Target, the stage 0 sporulation protein A homolog from unclassified Clostridia (possibly one domain of it): MEPRNVRVLVVDDQGGIRQLLQEILRSEDYDVKLASNGYEALGVIEGFNPHIIVIDMKMPGMNGLEVIREIKSRDIGHGVFIMMTAYGELEIVNEAASLGVKYYINKPFDIGDLLNLIKKIHSPDGSEKLNIS

Starting design, an 84-residue minibinder: MERREREKLREEMKNVLEILKRLARRPHSKRFYRALKKIFKLLIARFEKAAKHVDEEVAEEIEKFIEELRELEEMFDEKMREAQ

Predicted starting complex, target first:
């Protein structure tokens, strides 16, 4: 799938981080929308139907895990989650995994690592082509 | 400004600088550096606006952060010229 057809939602309560990620992802031709909290994210998901949801775990009010649960409960989206976590949040990661979340990135993160993960998700079998033992 | 809000703003500024400093450790395409120029303009404008709505102590912290952003911007401008 070409990047211009890939819809990415970024959910983070820090405005500077949202702006930074938006411009970087747009420079890679992704269609990007933002949400500053969990409640806003749920509304955007219904209207935007993102393919990929990059979501911060810790946010005031409705946190990242609660957003994921609400999406599943309401059956309002089929996007793939990339969860942004801090080091040492094993309990939260285990809960997210039980909800089917497969992709994680630790803060602080390298933007290149995030971009590679997004490419892996929308470019099936890309990672298998580098299997050199 | 409440102590919790102050600490959150400091964390945001720290996180922004850390991400940008990590980007400086790798070469990138000219297109990517052009996106970074836009990012620096947007971030500086955002935090200049924020500085107008806080007390003098917090405003000085924001101005120091903006100074660091301008220093990084200059460094990335040099890297962009080298990227050809």
């Amino acid at each position: 799938m070409e990047p211009r057809n890939v819809r990415v939602l970024v959910v983070d309560d820090q405005g500077g981080i949202r702006q930074l990620l938006q411009e970087i992802l747009r420079s890679e031709d992704y269609d990007v929308k933002l949400a500053s909290n969990g409640y806003e994210a749920l509304g955007v998901i219904e209207g935007f139907n993102p393919h990929i949801i990059v979501i911060d775990m810790k946010m005031p009010g409705m946190n990242g895990l609660e957003v994921i649960r609400e999406i599943k409960s309401r059956d309002i989206g089929h996007g793939v989650f990339i969860m942004m976590t801090a080091y040492g949040e094993l309990e939260i990661v285990n809960e997210a995994a039980s909800l089917g979340v497969k992709y994680y990135i630790n803060k602080p993160f390298d933007i290149g690592d995030l971009l590679n993960l997004i490419k892996k998700i929308h470019s099936p079998d890309g990672s298998e082509k580098l299997n050199i033992s | 400004m409440e102590r919790r809000e102050r600490e959150k703003l400091r964390e945001e500024m720290k996180n922004v600088l850390e991400i940008l400093k990590r980007l400086a450790r790798r070469p990138h395409s000219k297109r990517f550096y052009r996106a970074l120029k836009k990012i620096f303009k947007l971030l500086i404008a955002r935090f200049e606006k924020a500085a107008k709505h806080v007390d003098e102590e917090v405003a000085e912290e924001i101005e120091k952060f903006i100074e660091e952003l301008r220093e990084l911007e200059e460094m990335f401008d040099e890297k962009m010229r080298e990227a050809q």

The site comprised a target helix running from G15 to E28, the loop before it carrying D13 and Q14, and a neighbouring stretch around P108 and I111. The binder faced it with its first two helices and the loop between them. All structures and binding outcomes described here were computed, and none was measured.

## Trial 1: K8→R + E18→D

In the binder's first helix, K8 formed a salt bridge with target D13, and E18 rested against target P108. Replacing both was predicted to strengthen binding, and the variant became the current lead.

R8 kept the bridge and also lay against target Q14, while D18 only grazed the proline. Binder V16 gained contact with target I17. Arginine's broad, flat tip may suit this polar loop, although the replacements were not tested separately.

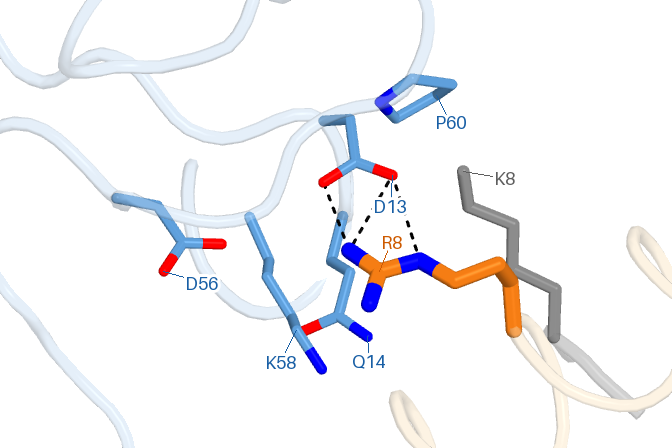
K8→R beside target D13, Q14, D56 and K58, with the old side chain gray, the new one orange and target residues blue. Only one of the repeated predictions is pictured each time, with dashes for its possible hydrogen bonds; only those that persist from model to model count as bonds in the text.

## Trial 2: R8→Y + N15→K

Binder R8 paired with target D13, and N15, further along the first helix, hydrogen-bonded to target Q14 and touched I17. Predicted binding was greatly reduced, so the lead stayed.

Y8 hydrogen-bonded to target D13 and Q14 but could not form a salt bridge. K15 kept the asparagine's contacts while bringing a positive charge near target K107. The lost attraction, the added repulsion or both probably contributed.

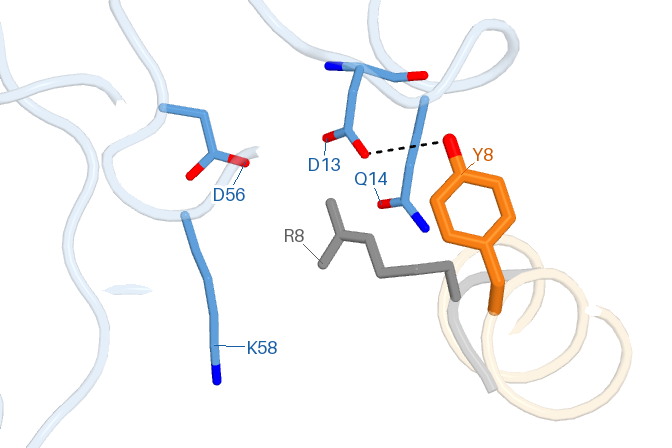
R8→Y near target D13, Q14, D56 and K58.

## Trial 3: V16→L + I39→L

Binder V16 sat against target G16 and I17, while I39, in the second helix, covered target L20, E23 and I24. The variant was more likely to bind, by the model, and took over as the current lead.

L16 reached target L20 as well, and L39 exchanged I24 for Q19. Binder I19 picked up target F109, though N15 lost its hold on Q14 and I17. The leucines plausibly fitted more closely around target L20, enough to outweigh that loss.

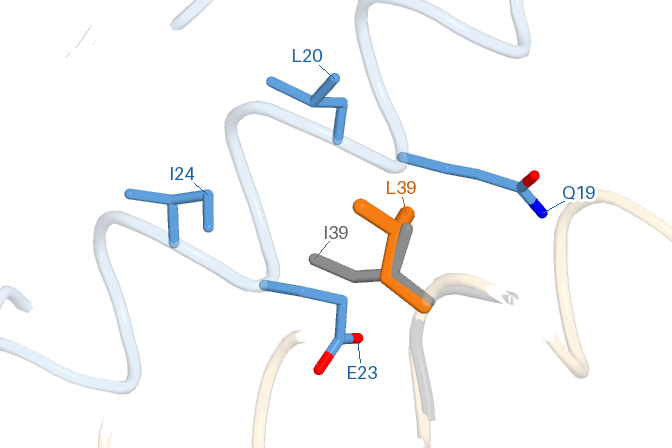
I39→L against target Q19, L20, E23 and I24.

## Trial 4: E12→T + R22→Y

In the first helix, binder E12 lay against target Q14 and hydrogen-bonded to the backbone of G15 and G16. Binder R22 only brushed target P108, F109 and D110. The pair was predicted to be strongly deleterious and was dropped.

The model could not place the variant reliably. Glutamate suits the exposed backbone NH groups at the start of a helix, and threonine, short and uncharged, probably could not stand in for it. The tyrosine may also have done harm.

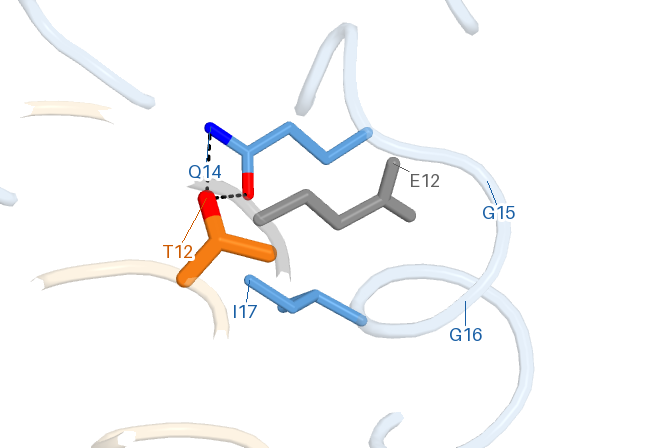
E12→T by target Q14, G15, G16 and I17.

## Trial 5: N15→D + R46→Y

Binder N15 now made only faint contact with target Q14, I17 and K107. R46, in the second helix, lay over target G15, near the like charge of target R18. Predicted binding improved, and this variant became the current lead.

D15 settled against target P108, and Y46 still covered G15 without the repulsion. Binder R8 gained contact with target K58, and E12 added a hydrogen bond to the backbone of target I17. Both replacements made the binder less positive near basic target residues, a plausible reason for the gain.

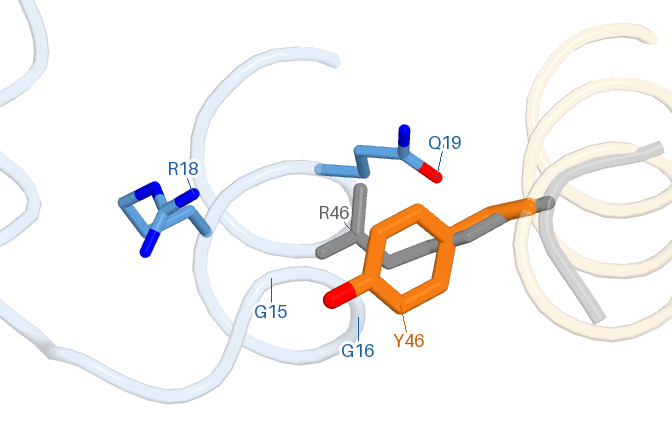
R46→Y near target G15, G16, R18 and Q19.

## Trial 6: H28→F + L43→I

H28, in the binder's loop, had no lasting contact with the target, while L43, in the second helix, rested on target G16. Together the replacements were predicted to weaken binding, and they were set aside.

F28 found no partner either, and I43 only skimmed the glycine. That looser fit may have mattered, but the contacts did not clearly explain the loss.

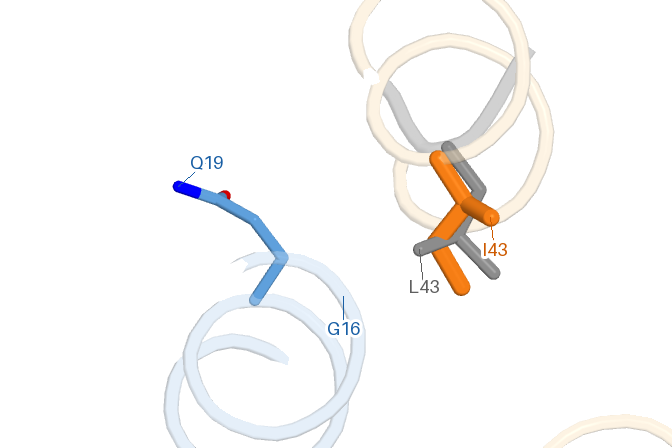
L43→I beside target G16 and Q19.

## Trial 7: L36→I + E71→K

Binder L36, in the second helix, lightly touched target I24, and E71, in the third, lay outside the interface. The pair was predicted to be neutral, leaving the lead as it was.

I36 sat more firmly against target I24, and K71 made no stable contact. Extra packing at this edge apparently added little.

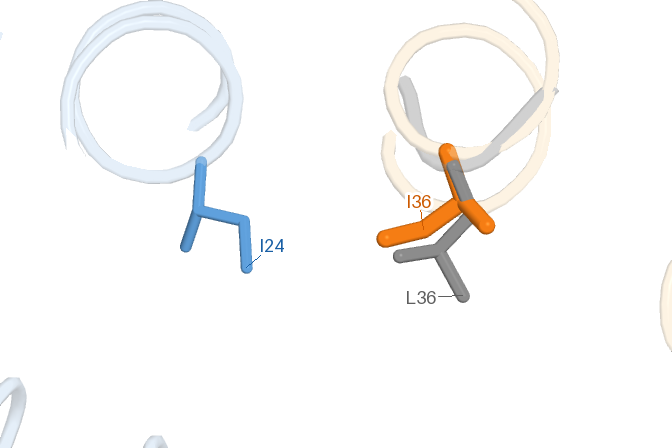
L36→I next to target I24.

## Trial 8: H28→F + F32→L

Binder H28 had no regular partner, while F32, early in the second helix, leaned on target I24. Predicted binding was essentially unchanged, and neither replacement was kept.

F28 again stayed clear of the target, and L32 just reached target I24 and S27. The aromatic ring at 32 seemed dispensable, and F28 alone now looked an unlikely explanation for trial 6.

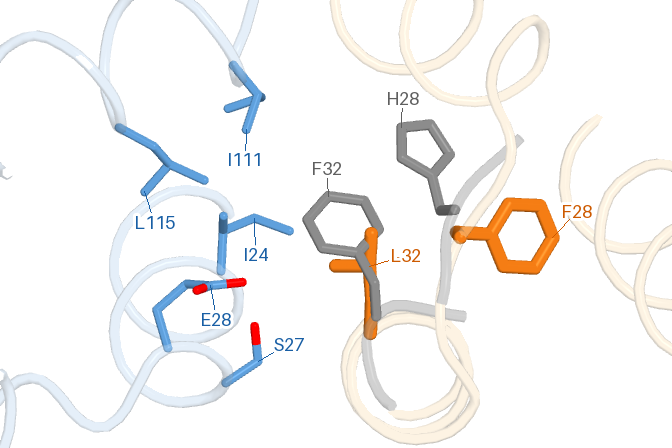
F32→L + H28→F, with target I24, S27, E28, I111 and L115.

## Trial 9: D18→V + L43→I

In the current lead, binder D18 lay against target P108, and L43 against target G16. The variant was about as likely to bind, by the model, so the lead stood.

V18 kept the proline contact, suggesting that it needed no charge. I43 made only slight contact with target G16 and Q19. Isoleucine was thus tolerated in this pairing, and the loss in trial 6 could not be assigned to it alone.

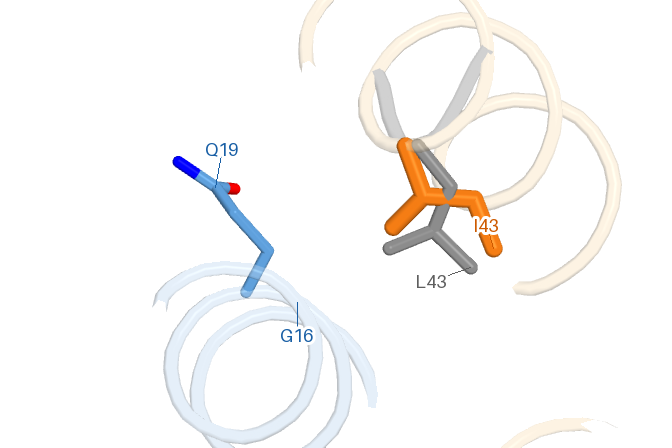
L43→I near target G16 and Q19.

## Trial 10: D18→R + R31→Y

Binder D18 touched target P108. R31, at the start of the second helix, formed a salt bridge with target D29 and a hydrogen bond to the backbone of S27. The replacements were predicted to be deleterious and were discarded.

Binder R18 still met the proline, and binder R22 gained a hydrogen bond to its backbone, but Y31 had no consistent partner. Losing the polar anchor at 31 was the likelier cause, though the charge reversal at 18 could have contributed.

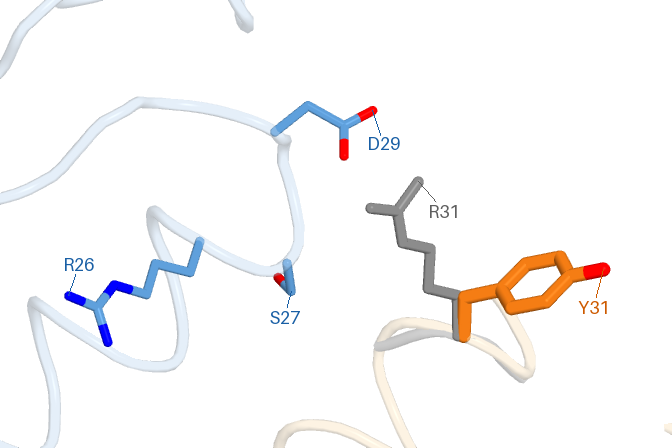
R31→Y near target R26, S27 and D29.

## Trial 11: D18→S + R26→K

Binder D18 rested on target P108, and R26, in the binder's loop, formed a salt bridge with target D110. Predicted binding stayed about level, and the lead was retained.

S18 preserved the proline contact, while K26 gave up the bridge and only brushed target G112. That bridge apparently contributed little, as is common for ion pairs exposed to water.

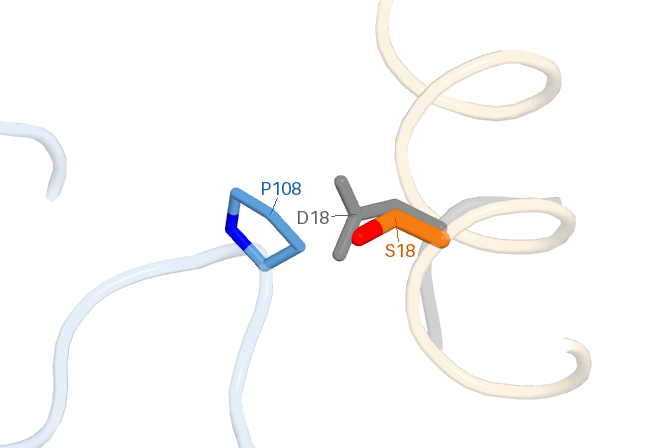
D18→S against target P108.

## Trial 12: L23→K + L43→I

Binder L23, late in the first helix, lay against target I111, and L43 against target G16. The variant was far less likely to bind, by the model, and was not carried forward.

No dependable complex emerged. Since I43 had been tolerated in trial 9, K23 was the stronger suspect: it would put a charge against the hydrophobic side chain of target I111.

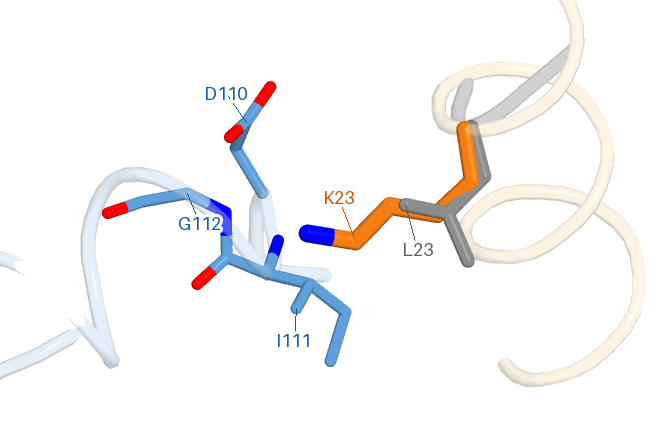
L23→K, laid onto the earlier design's pose, by target D110, I111 and G112.

## Trial 13: E11→R + L43→A

Binder E11, in the first helix, formed a salt bridge with target K58, and L43 covered target G16. This pair was predicted to weaken binding sharply, so the lead stayed.

The variant's position on the target was uncertain. R11 would turn an attraction to K58 into repulsion, and A43 would probably leave a gap over the glycine, which has no side chain to fill it. Either could have been responsible.

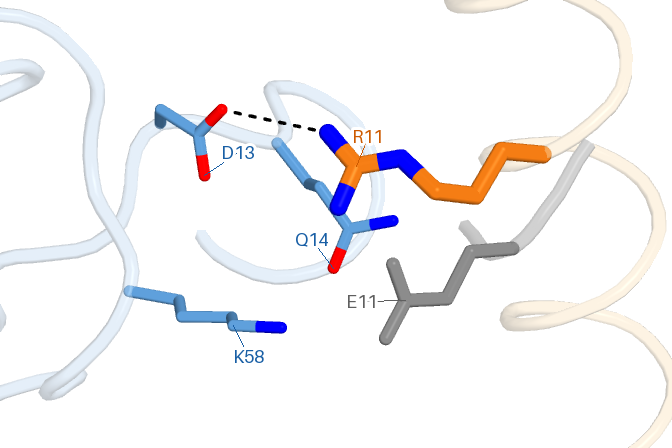
E11→R near target D13, Q14 and K58.

## Trial 14: E12→A + L36→M

Binder E12 hydrogen-bonded to the backbone of target G15, G16 and I17 and lay against Q14, while L36 grazed target I24. Predicted binding was reduced, and the pair was dropped.

A12 kept the Q14 contact but none of the hydrogen bonds, and M36 remained marginal. Binder R8 lost its hold on target Q14 and D15 its contact with P108, although F47 gained target G16. Together with trial 4, this suggested that the glutamate helped hold the first helix in place.

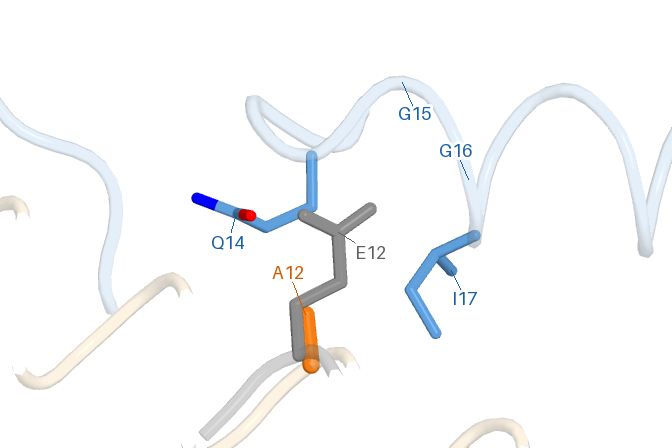
E12→A by target Q14, G15, G16 and I17.

## Trial 15: R31→L + L43→Q

Binder R31 engaged target D29 and the backbone of S27, and L43 sat over target G16. Their replacement was predicted to be severely deleterious, and the lead was unchanged.

The model settled on no clear binding arrangement. Leucine could supply neither of the arginine's polar interactions, and glutamine would put a polar amide in a nonpolar contact. Both may have weakened the second helix's hold.

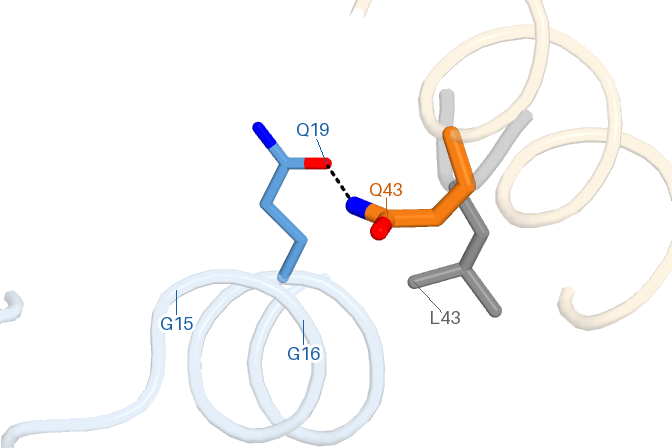
L43→Q near target G15, G16 and Q19.

## Trial 16: L39→H + L42→T

In the second helix, binder L39 spanned target Q19, L20 and E23, and L42 also lay against E23. Predicted binding was much reduced, and neither replacement was adopted.

H39 retained only target E23, T42 scarcely reached Q19, and binder D15 lost target P108. The more polar pair probably gave up too much hydrophobic packing, particularly on target L20.

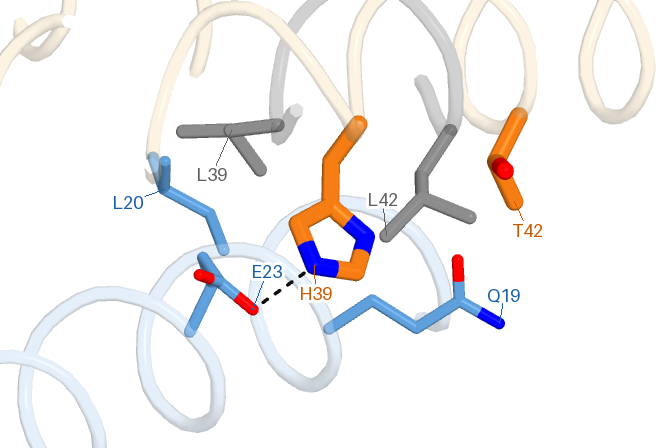
L39→H + L42→T facing target Q19, L20 and E23.

## Trial 17: L16→I + L20→K

Binder L16 contacted target G16, I17 and L20, while binder L20, a helical turn later, only grazed target L20. The model made this variant much less likely to bind, and it was set aside.

No reliable placement was found. K20 would bring a charge to the edge of the hydrophobic patch and might disturb the binder's own core, while I16 could have loosened the fit.

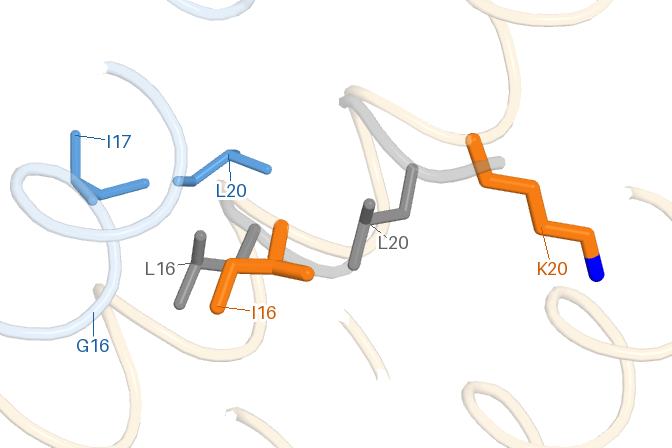
L16→I + L20→K near target G16, I17 and L20.

## Trial 18: L16→I + A35→L

Binder L16 covered target G16, I17 and L20, and A35, in the second helix, lightly touched target E23 and S27. The pair was predicted to weaken binding, so the lead stood.

I16 no longer reached target L20, resembling the original valine. L35 pressed against target E23, I24 and S27, and binder F47 gained target G16, but R31 lost its bridge to target D29 and L39 its contact with Q19. The added bulk may have shifted the second helix. The milder loss than in trial 17 also hinted that K20 had been costly there.

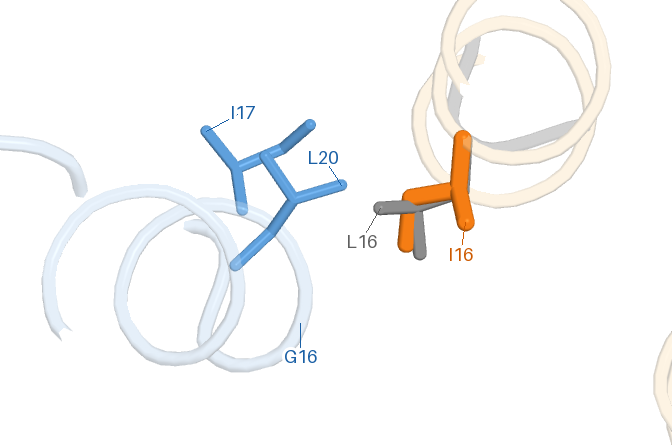
L16→I against target G16, I17 and L20.

## Trial 19: K38→Y + L39→F

In the second helix, binder K38 lay along target E23 and formed a salt bridge with it, while L39 contacted target Q19, L20 and E23. The replacements were predicted to be highly deleterious and were not kept.

The complex could not be modelled with confidence. Tyrosine would remove the charge pairing, and phenylalanine might crowd a space that had accommodated leucine and isoleucine. Their effects could not be separated.

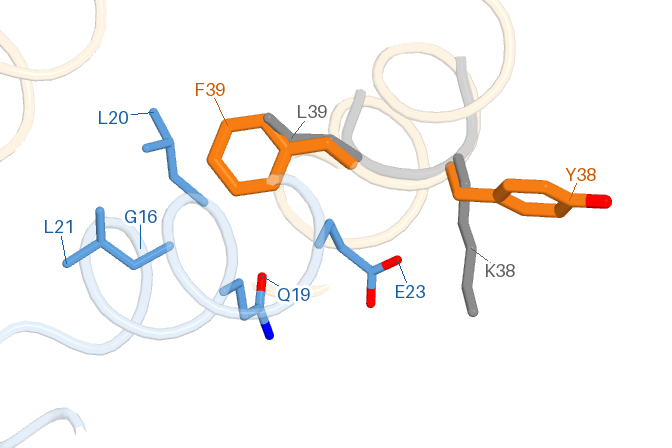
L39→F + K38→Y, laid onto the earlier design's pose, by target G16, Q19, L20, L21 and E23.

## The final design

The best design overall came from trial 5 and carried K8→R + N15→D + V16→L + E18→D + I39→L + R46→Y. Its interface was modelled with confidence, and it was predicted to bind far better than the starting design.

Final sequence: MERRERERLREEMKDLLDILKRLARRPHSKRFYRALKKLFKLLIAYFEKAAKHVDEEVAEEIEKFIEELRELEEMFDEKMREAQ

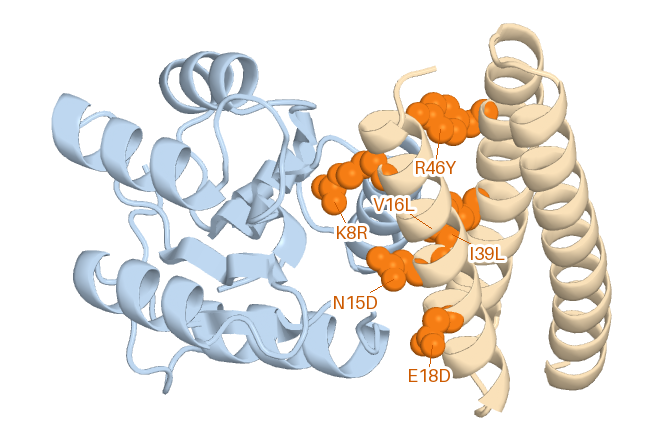
The whole final complex, with the target pale blue, the binder pale orange and side chains that differ from the start shown as orange spheres.

## What the target wants

The predictions favored a hydrophobic centre with polar anchors at either end, though paired replacements left each position's share uncertain. In the centre, binder L16 and L39 flanked target L20, with I19 and L23 extending the patch to target I111. Binder L43, for which isoleucine could sometimes substitute, covered target G16, and L42 lay against target E23.

At one end, the favored binder residues were arginine at 8 for target D13 and D56, glutamate at 11 for target K58, and glutamate at 12 for the backbone of target G15 to I17. Toward the other, they were lysine at 38 for target E23 and arginine at 31 for target S27 and D29. Aspartate at 15 and tyrosine at 46 were favored together, probably because they avoided positive charge near target K107 and R18. Binder positions 18, 26, 32 and 36 accepted some substitutions with little predicted effect.

The predictions argued against charged or polar side chains in the hydrophobic centre, a short residue at binder position 12, a shortened side chain at 43, and loss of the anchoring charges. Extra bulk at 35 or 39 also appeared only in variants predicted to bind less well.